# Fitting a helical minibinder to a chemotaxis protein

A surface that mixes oily side chains with acids and bases poses an awkward chemical problem: a binder has to cover the nonpolar parts without stranding the charges beside them. Our site, formed mostly by strands of a chemotaxis protein from Coprothermobacter, is such a surface. The sequence used may be just one domain of the protein.

Target: MRYITYDLGERVYASELLSVKEIVLKEELRSIPGAQPWLLGVMALRGQLLPVIDLGFRLQGRPSQGDKVLVLDSERPVGFLVDDVRNIEDVGELKPLPLELPDNVKRFLVGSFFHGGDIVLVLDLKKVLTEQELSEVTAP

Starting binder, 85 residues: EDIILSLIKAFFENSKNGEINAELLIKIVEILAEYIEEEEDDEEDGEERRLVRIVAMFLRIILQKNKDDEEIEKLLKKIDKFLDQ

Modelled complex:
Amino acid sequence: MRYITYDLGERVYASELLSVKEIVLKEELRSIPGAQPWLLGVMALRGQLLPVIDLGFRLQGRPSQGDKVLVLDSERPVGFLVDDVRNIEDVGELKPLPLELPDNVKRFLVGSFFHGGDIVLVLDLKKVLTEQELSEVTAP
Amino acid sequence: EDIILSLIKAFFENSKNGEINAELLIKIVEILAEYIEEEEDDEEDGEERRLVRIVAMFLRIILQKNKDDEEIEKLLKKIDKFLDQ
């Protein structure tokens, strides 16, 4: 299985390559008053509006510090702001998650693998928002 | 396969050093695109096609950040055309 790897804070995450439709540069965001802190706002992407999620804030409560947006391959696309994109890796079977992870982070994760002596946590981008949250951020 | 992964690794390693070699990065993308084109994938957005498109999109971001150069503007048009297919 192929994964795209990216940084959030001091940790490396990965997501399935096929879950990412495209990578774009963060454009100027139109913030939404009263929105949750993990919803940065909306940006224009080829004439459509793309909601942009602060993936660092969503997972760790710490804002992402980069300008790359991973666009979810979905009928209702959302973007995930990450610190930076690292590489594309080909990984066989995933290992179980470390036991010492907080429950609020574990709920988005599906496994792990080692790369270069570091553990990489595999995050399912489709799980980052609940169905209700996804409907709310993608509503007209 | 091993060759495709090696080219991708070279692409990302060379995209992160302080001196960006746009000519090398574009050459890598061209070689990757040739591999995908020869496979005659008419049916689906396969994993290999997605892989090459993602690499090309990352290259586009790199070029967009350096678009003061006339040569880079020309390369941006080439990448955009490839991605519009």

All structures here are computed, and every verdict on binding is a prediction drawn from a modeled interface, not a measurement. Each variant is built on the best design so far, the incumbent, and compared with it. Mutations are always in the binder, and target residues are identified as the target's.

## 1. M57S

Problem: What does M57S do in helix 3?

Solution: It is predicted to be harmless, with no real gain, so the incumbent stays. Serine keeps methionine's contact with the target's E22 and adds a backbone hydrogen bond to its I23. Losses elsewhere, including the binder's R50 bond to target V20, may offset this.

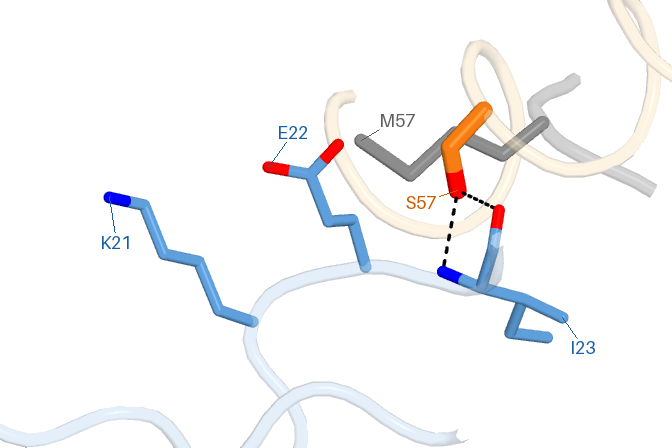
M57S beside target K21, E22 and I23, with the old side chain gray, the new one orange and target residues blue. Dashes in these pictures mark polar contacts in a single prediction; the text goes by what most predictions agree on, which may be fewer bonds.

## 2. E1V, F12T, E47H, I54Y

Problem: How do E1V, F12T, E47H and I54Y fare together?

Solution: The set is predicted to be very harmful, and no reliable bound structure emerges. In the incumbent, F12 covers the target's R86 to I88, E47 meets its R2 and L18, and I54 rests on its L17, E22 and I23. E1 has no lasting contact. Shrinking one hydrophobic side chain while enlarging another could spoil the fit, but the mutations cannot be judged separately.

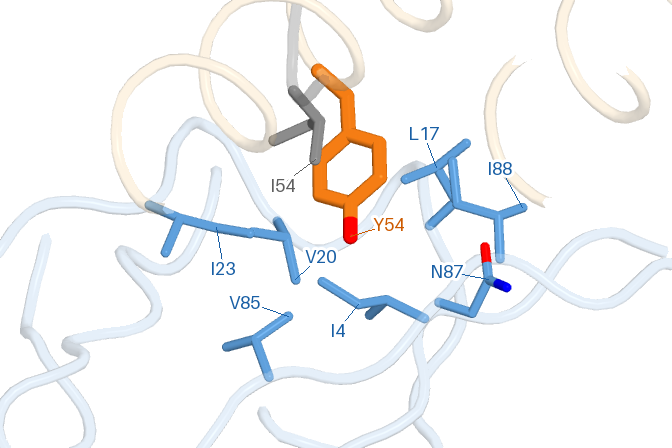
I54Y among target residues including L17, V20, I23 and I88.

## 3. K65P

Problem: What follows from K65P in helix 3?

Solution: Predictions mark it as harmful. Lysine forms a salt bridge with the target's D67, whereas proline holds no contact. The lost bridge, perhaps with some distortion of the helix, seems to outweigh relief from the like charge of target K68.

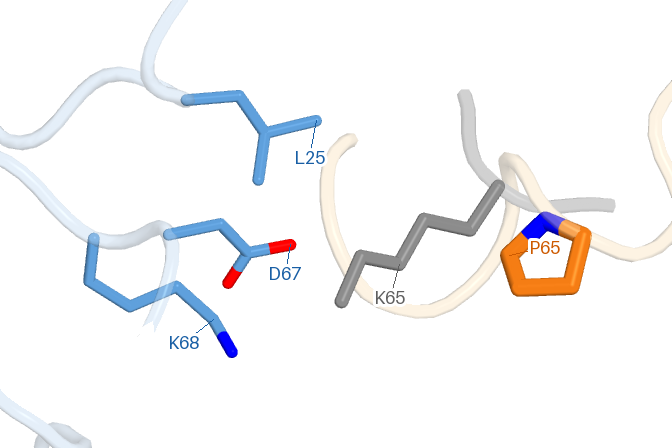
K65P near target L25, D67 and K68.

## 4. R60W

Problem: How does helix 3 respond to R60W?

Solution: The predicted effect is strongly harmful, leaving the binder's placement uncertain. R60 only grazes the target's I23, so lost contact explains little. A rigid indole may be hard to accommodate at this edge.

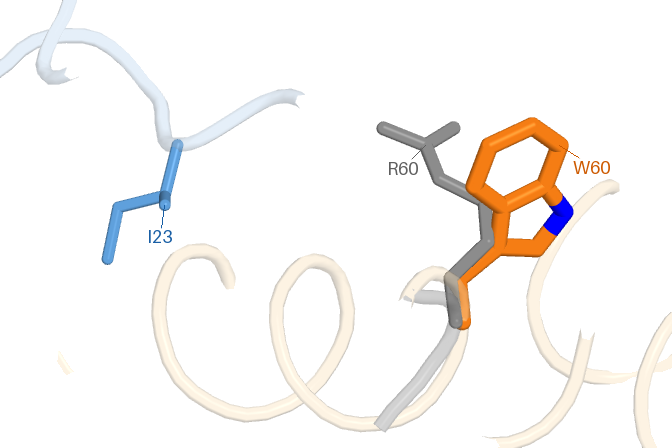
R60W beside target I23.

## 5. F12M, V55L

Problem: What comes of pairing F12M in helix 1 with V55L in helix 3?

Solution: The pair is predicted to be harmful. Phenylalanine spans the target's R86, N87 and I88, while methionine reaches only N87. Leucine also loses valine's faint touch on target I88. A flat ring plausibly covers this strand better than a flexible chain, though either mutation could be responsible.

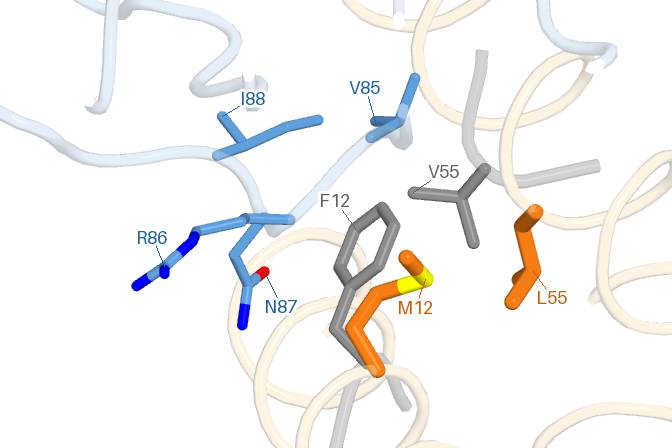
F12M and V55L by target V85, R86, N87 and I88.

## 6. I61M

Problem: What happens with I61M in helix 3?

Solution: This swap is predicted to be very harmful. Both side chains touch the target's I23, V24, L25 and K68, so the contacts do little to explain it. A compact, branched residue may fit here better than a long, flexible one.

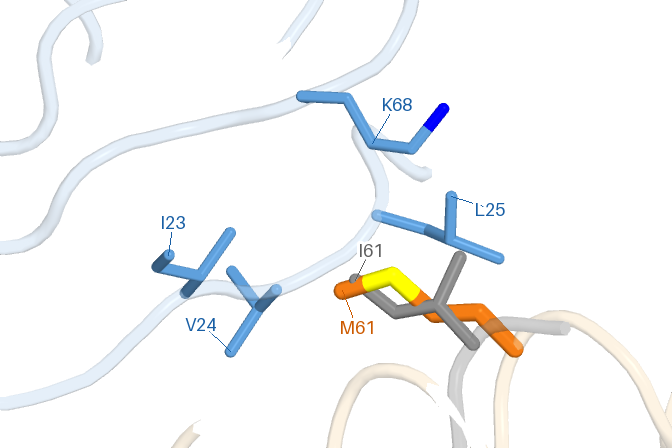
I61M against target I23, V24, L25 and K68.

## 7. K16R, E47S, E48H, I54V

Problem: Where do K16R, E47S, E48H and I54V take the design?

Solution: Together they are predicted to be severely harmful, with no trustworthy docking. The incumbent's K16 bonds to the backbone of target V85, its E47 and E48 engage target R2, and its I54 covers target L17 and I23. Removing both acids near an arginine while trimming a hydrophobic contact could be costly, but no single cause is isolated.

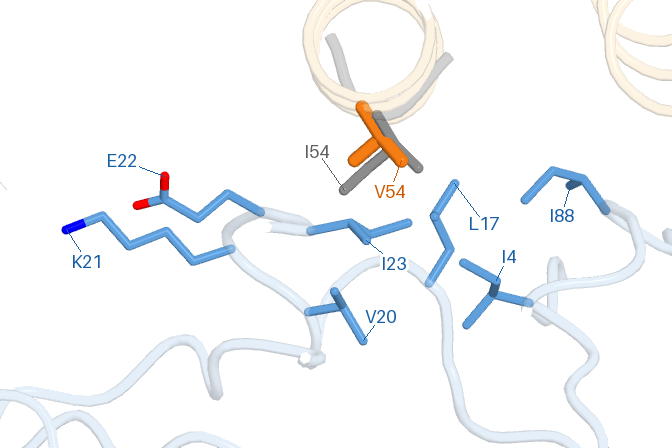
I54V among target residues including L17, E22, I23 and I88.

## 8. K16R

Problem: What does K16R do by itself in helix 1?

Solution: It is predicted to be helpful and becomes the incumbent. Arginine keeps lysine's hydrogen bond to the target's V85 backbone and its contact with target R86, then adds a bond to the R86 backbone. Its broad guanidinium group probably bridges neighboring carbonyls more easily. The previous variant's trouble therefore likely involves the other mutations.

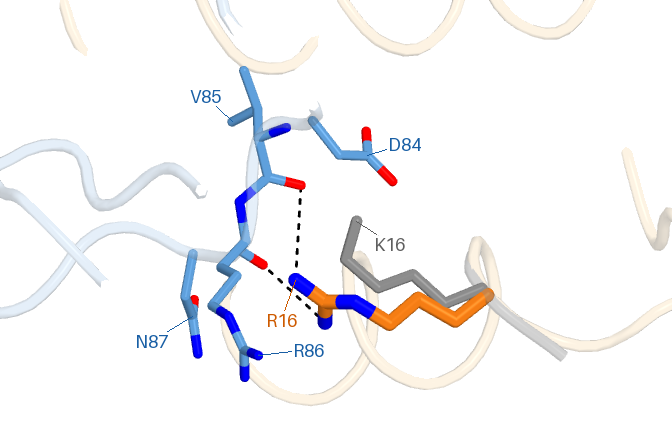
K16R beside target D84, V85, R86 and N87.

## 9. R50G

Problem: What is the effect of R50G in helix 3?

Solution: The prediction is very harmful, and the complex can no longer be modeled with confidence. R50 lies against the target's L17 and L18, bonds to the backbone of its L18 and V20, and pairs with its D73. Glycine has no side chain for these jobs and may also loosen the helix.

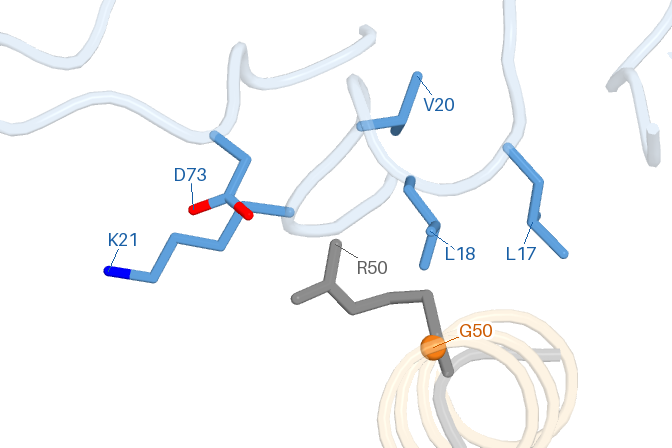
R50G near target L17, L18, V20, K21 and D73.

## 10. E13A, V29A

Problem: How do E13A in helix 1 and V29A in helix 2 affect the design?

Solution: They are predicted to be highly harmful, giving no dependable binding arrangement. Neither original residue keeps in touch with the target, so contacts offer no explanation. A change in the binder's own fold is one possibility.

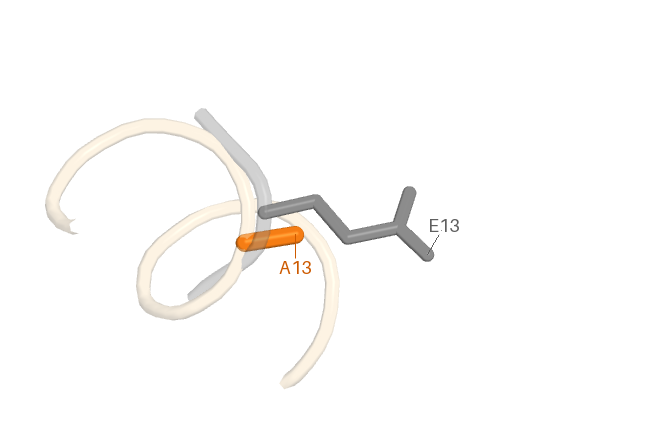
E13A, with no target residue close enough to draw.

## 11. K9N, E47D

Problem: What results when K9N accompanies E47D?

Solution: This combination is predicted to be very harmful, and its position on the target is unresolved. In the incumbent, K9 brushes target N87, while E47 touches target L18 and forms a salt bridge with target R2. Shorter side chains might fall short of these partners, but their effects cannot be separated here.

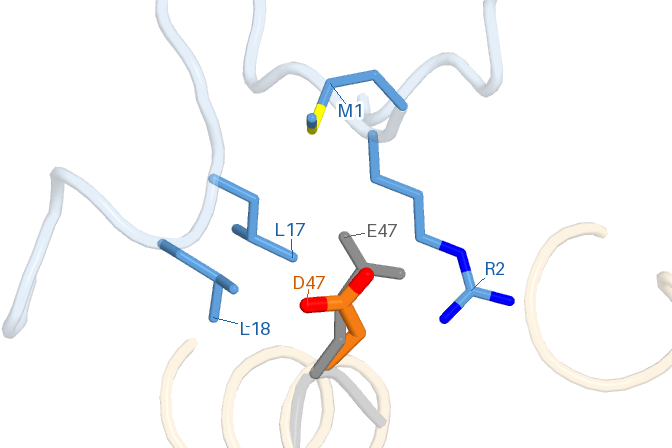
E47D near target M1, R2, L17 and L18.

## 12. E47D, M57S, I61V, D69N

Problem: What do E47D, M57S, I61V and D69N add up to?

Solution: The group is predicted to be helpful, and all four enter the incumbent. S57 again bonds to the target's I23 backbone. V61 gives up target I23 but keeps V24, L25 and K68. D47 retains target L18 while losing R2, and loop position 69 stays out of contact.

Smaller side chains may let helix 3 settle more comfortably, though no one mutation earns the credit. E47D is evidently tolerated in this company.

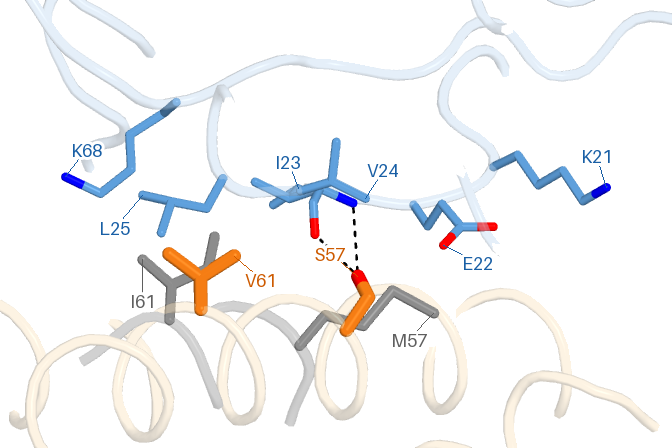
I61V and M57S along target K21 to L25, with target K68.

## 13. S15D

Problem: How does S15D play out in helix 1?

Solution: It is predicted to be very harmful. Neither serine nor aspartate holds a target contact, but the neighboring R16 loses its bond to the target's V85 backbone and its packing against target R86. The new acid may distract that arginine or disturb the helix.

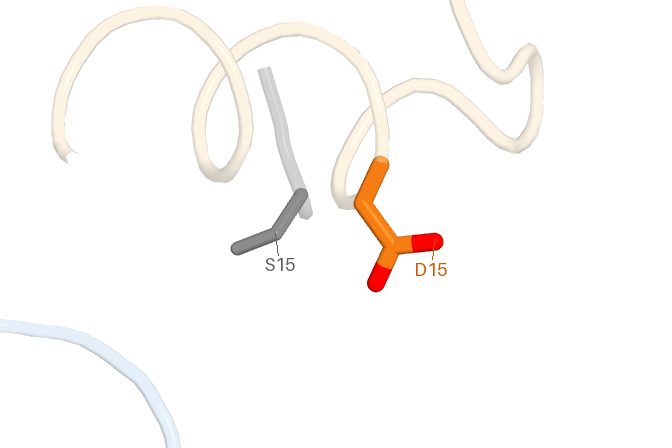
S15D, with the old binder laid onto the new pose and no target residue close enough to draw.

## 14. D2N, I8T

Problem: What changes with D2N near the N-terminus and I8T in helix 1?

Solution: Predictions rate the pair as helpful, making it the new incumbent. N2 lightly touches the target's R2, which aspartate did not steadily contact, and T8 preserves isoleucine's contact with target I88. Elsewhere, the binder's K9 gains a salt bridge to target E89, and its D47 gains one to target R2. The benefit may come indirectly from these charge pairs, and either mutation could be behind it.

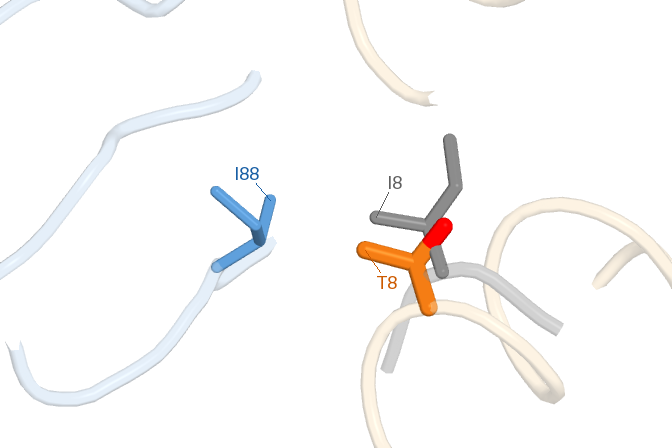
I8T beside target I88.

## 15. K9N, F58Y, L63M, D84N

Problem: How does a variant with K9N, F58Y, L63M and D84N compare?

Solution: It is predicted to be strongly harmful. N9 trades the salt bridge with target E89 for contact with its N87 and a bond to its I88 backbone. Y58 keeps target I23 and K68 but loses V85. The binder's N84, in helix 4, drops the bridge to target R46, and position 63 remains out of contact. Lost charge pairs and a hydroxyl near nonpolar surface could all contribute.

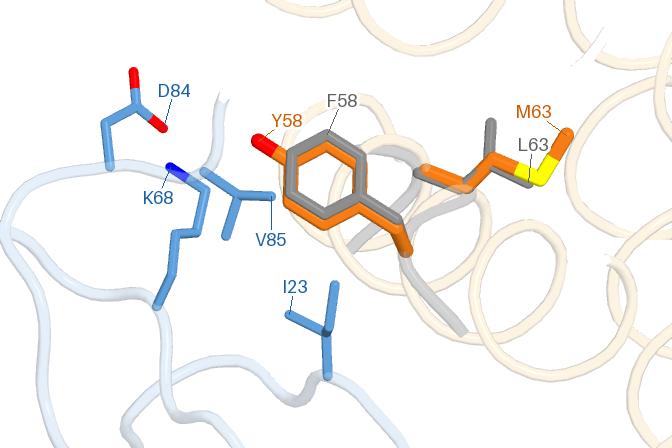
F58Y and L63M, with target I23, K68, D84 and V85.

## 16. N21T, L63Q

Problem: What about N21T in a loop with L63Q in helix 3?

Solution: The predicted outcome is harmful. Neither position holds a target contact before or after, but the binder's D84 loses its bridge to target R46. Replacing leucine with a polar residue might shift the helices, although the contacts do not establish this.

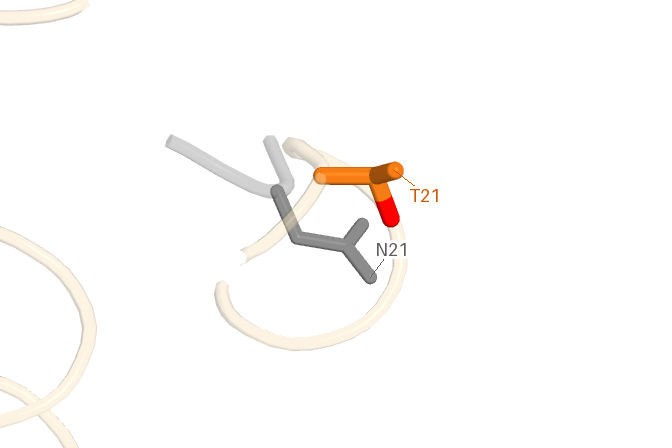
N21T, with no target residue close enough to draw.

## 17. K9N

Problem: What does K9N do alone?

Solution: It is predicted to be harmful, so the incumbent stands. Asparagine touches the target's N87 and I88 and bonds to the I88 backbone, but gives up the salt bridge with its E89. The binder's T8 also leaves target I88, and its D47 loses the bridge to target R2. Lysine's reach and charge appear more valuable than the new bond, consistent with both earlier variants carrying K9N.

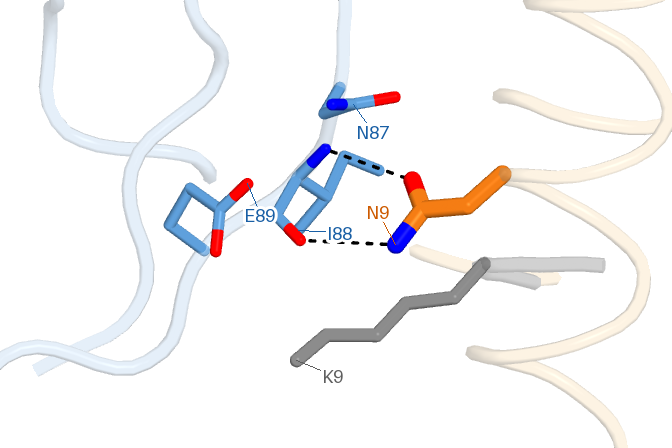
K9N beside target N87, I88 and E89.

## What this target wants

The best design is variant 14, which carries D2N, I8T, K16R, E47D, M57S, I61V and D69N. It is predicted to bind far better than the start, with a confidently modeled interface.

Final binder: ENIILSLTKAFFENSRNGEINAELLIKIVEILAEYIEEEEDDEEDGDERRLVRIVASFLRVILQKNKDNEEIEKLLKKIDKFLDQ

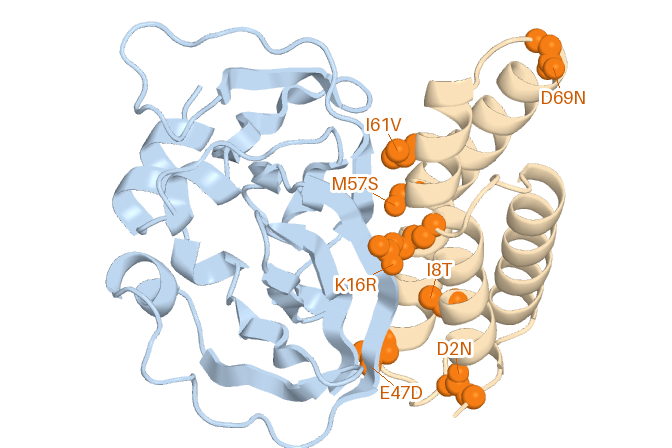
The final complex, with the target pale blue, the binder pale orange and side chains that differ from the start as orange spheres.

Along helix 1, the predictions favor a lysine at position 9 facing the target's E89 and an arginine at 16 against its R86. Between them, F12 lays a ring across target V85 to I88, while L5 and T8 meet target I88.

On helix 3, they favor keeping R50 for the target's D73 and the backbone of its L18 and V20. Hydrophobic L51, I54 and F58 together cover target L17, I23, V85 and I88. A small hydrogen-bonding residue suits 57, and a compact, branched one suits 61, against target V24 and L25. Opposite charges complete the modeled interface: the binder's D47, R53, K65 and D84 pair with the target's R2, E22, D67 and R46, respectively.

The single mutations argue against asparagine at 9, aspartate at 15, glycine at 50, tryptophan at 60, methionine at 61 and proline at 65. Preferences at 12, 54 and 58 are less certain, since those positions change only alongside others. The predictions also favor caution away from the interface, where mutations can be costly without touching the target.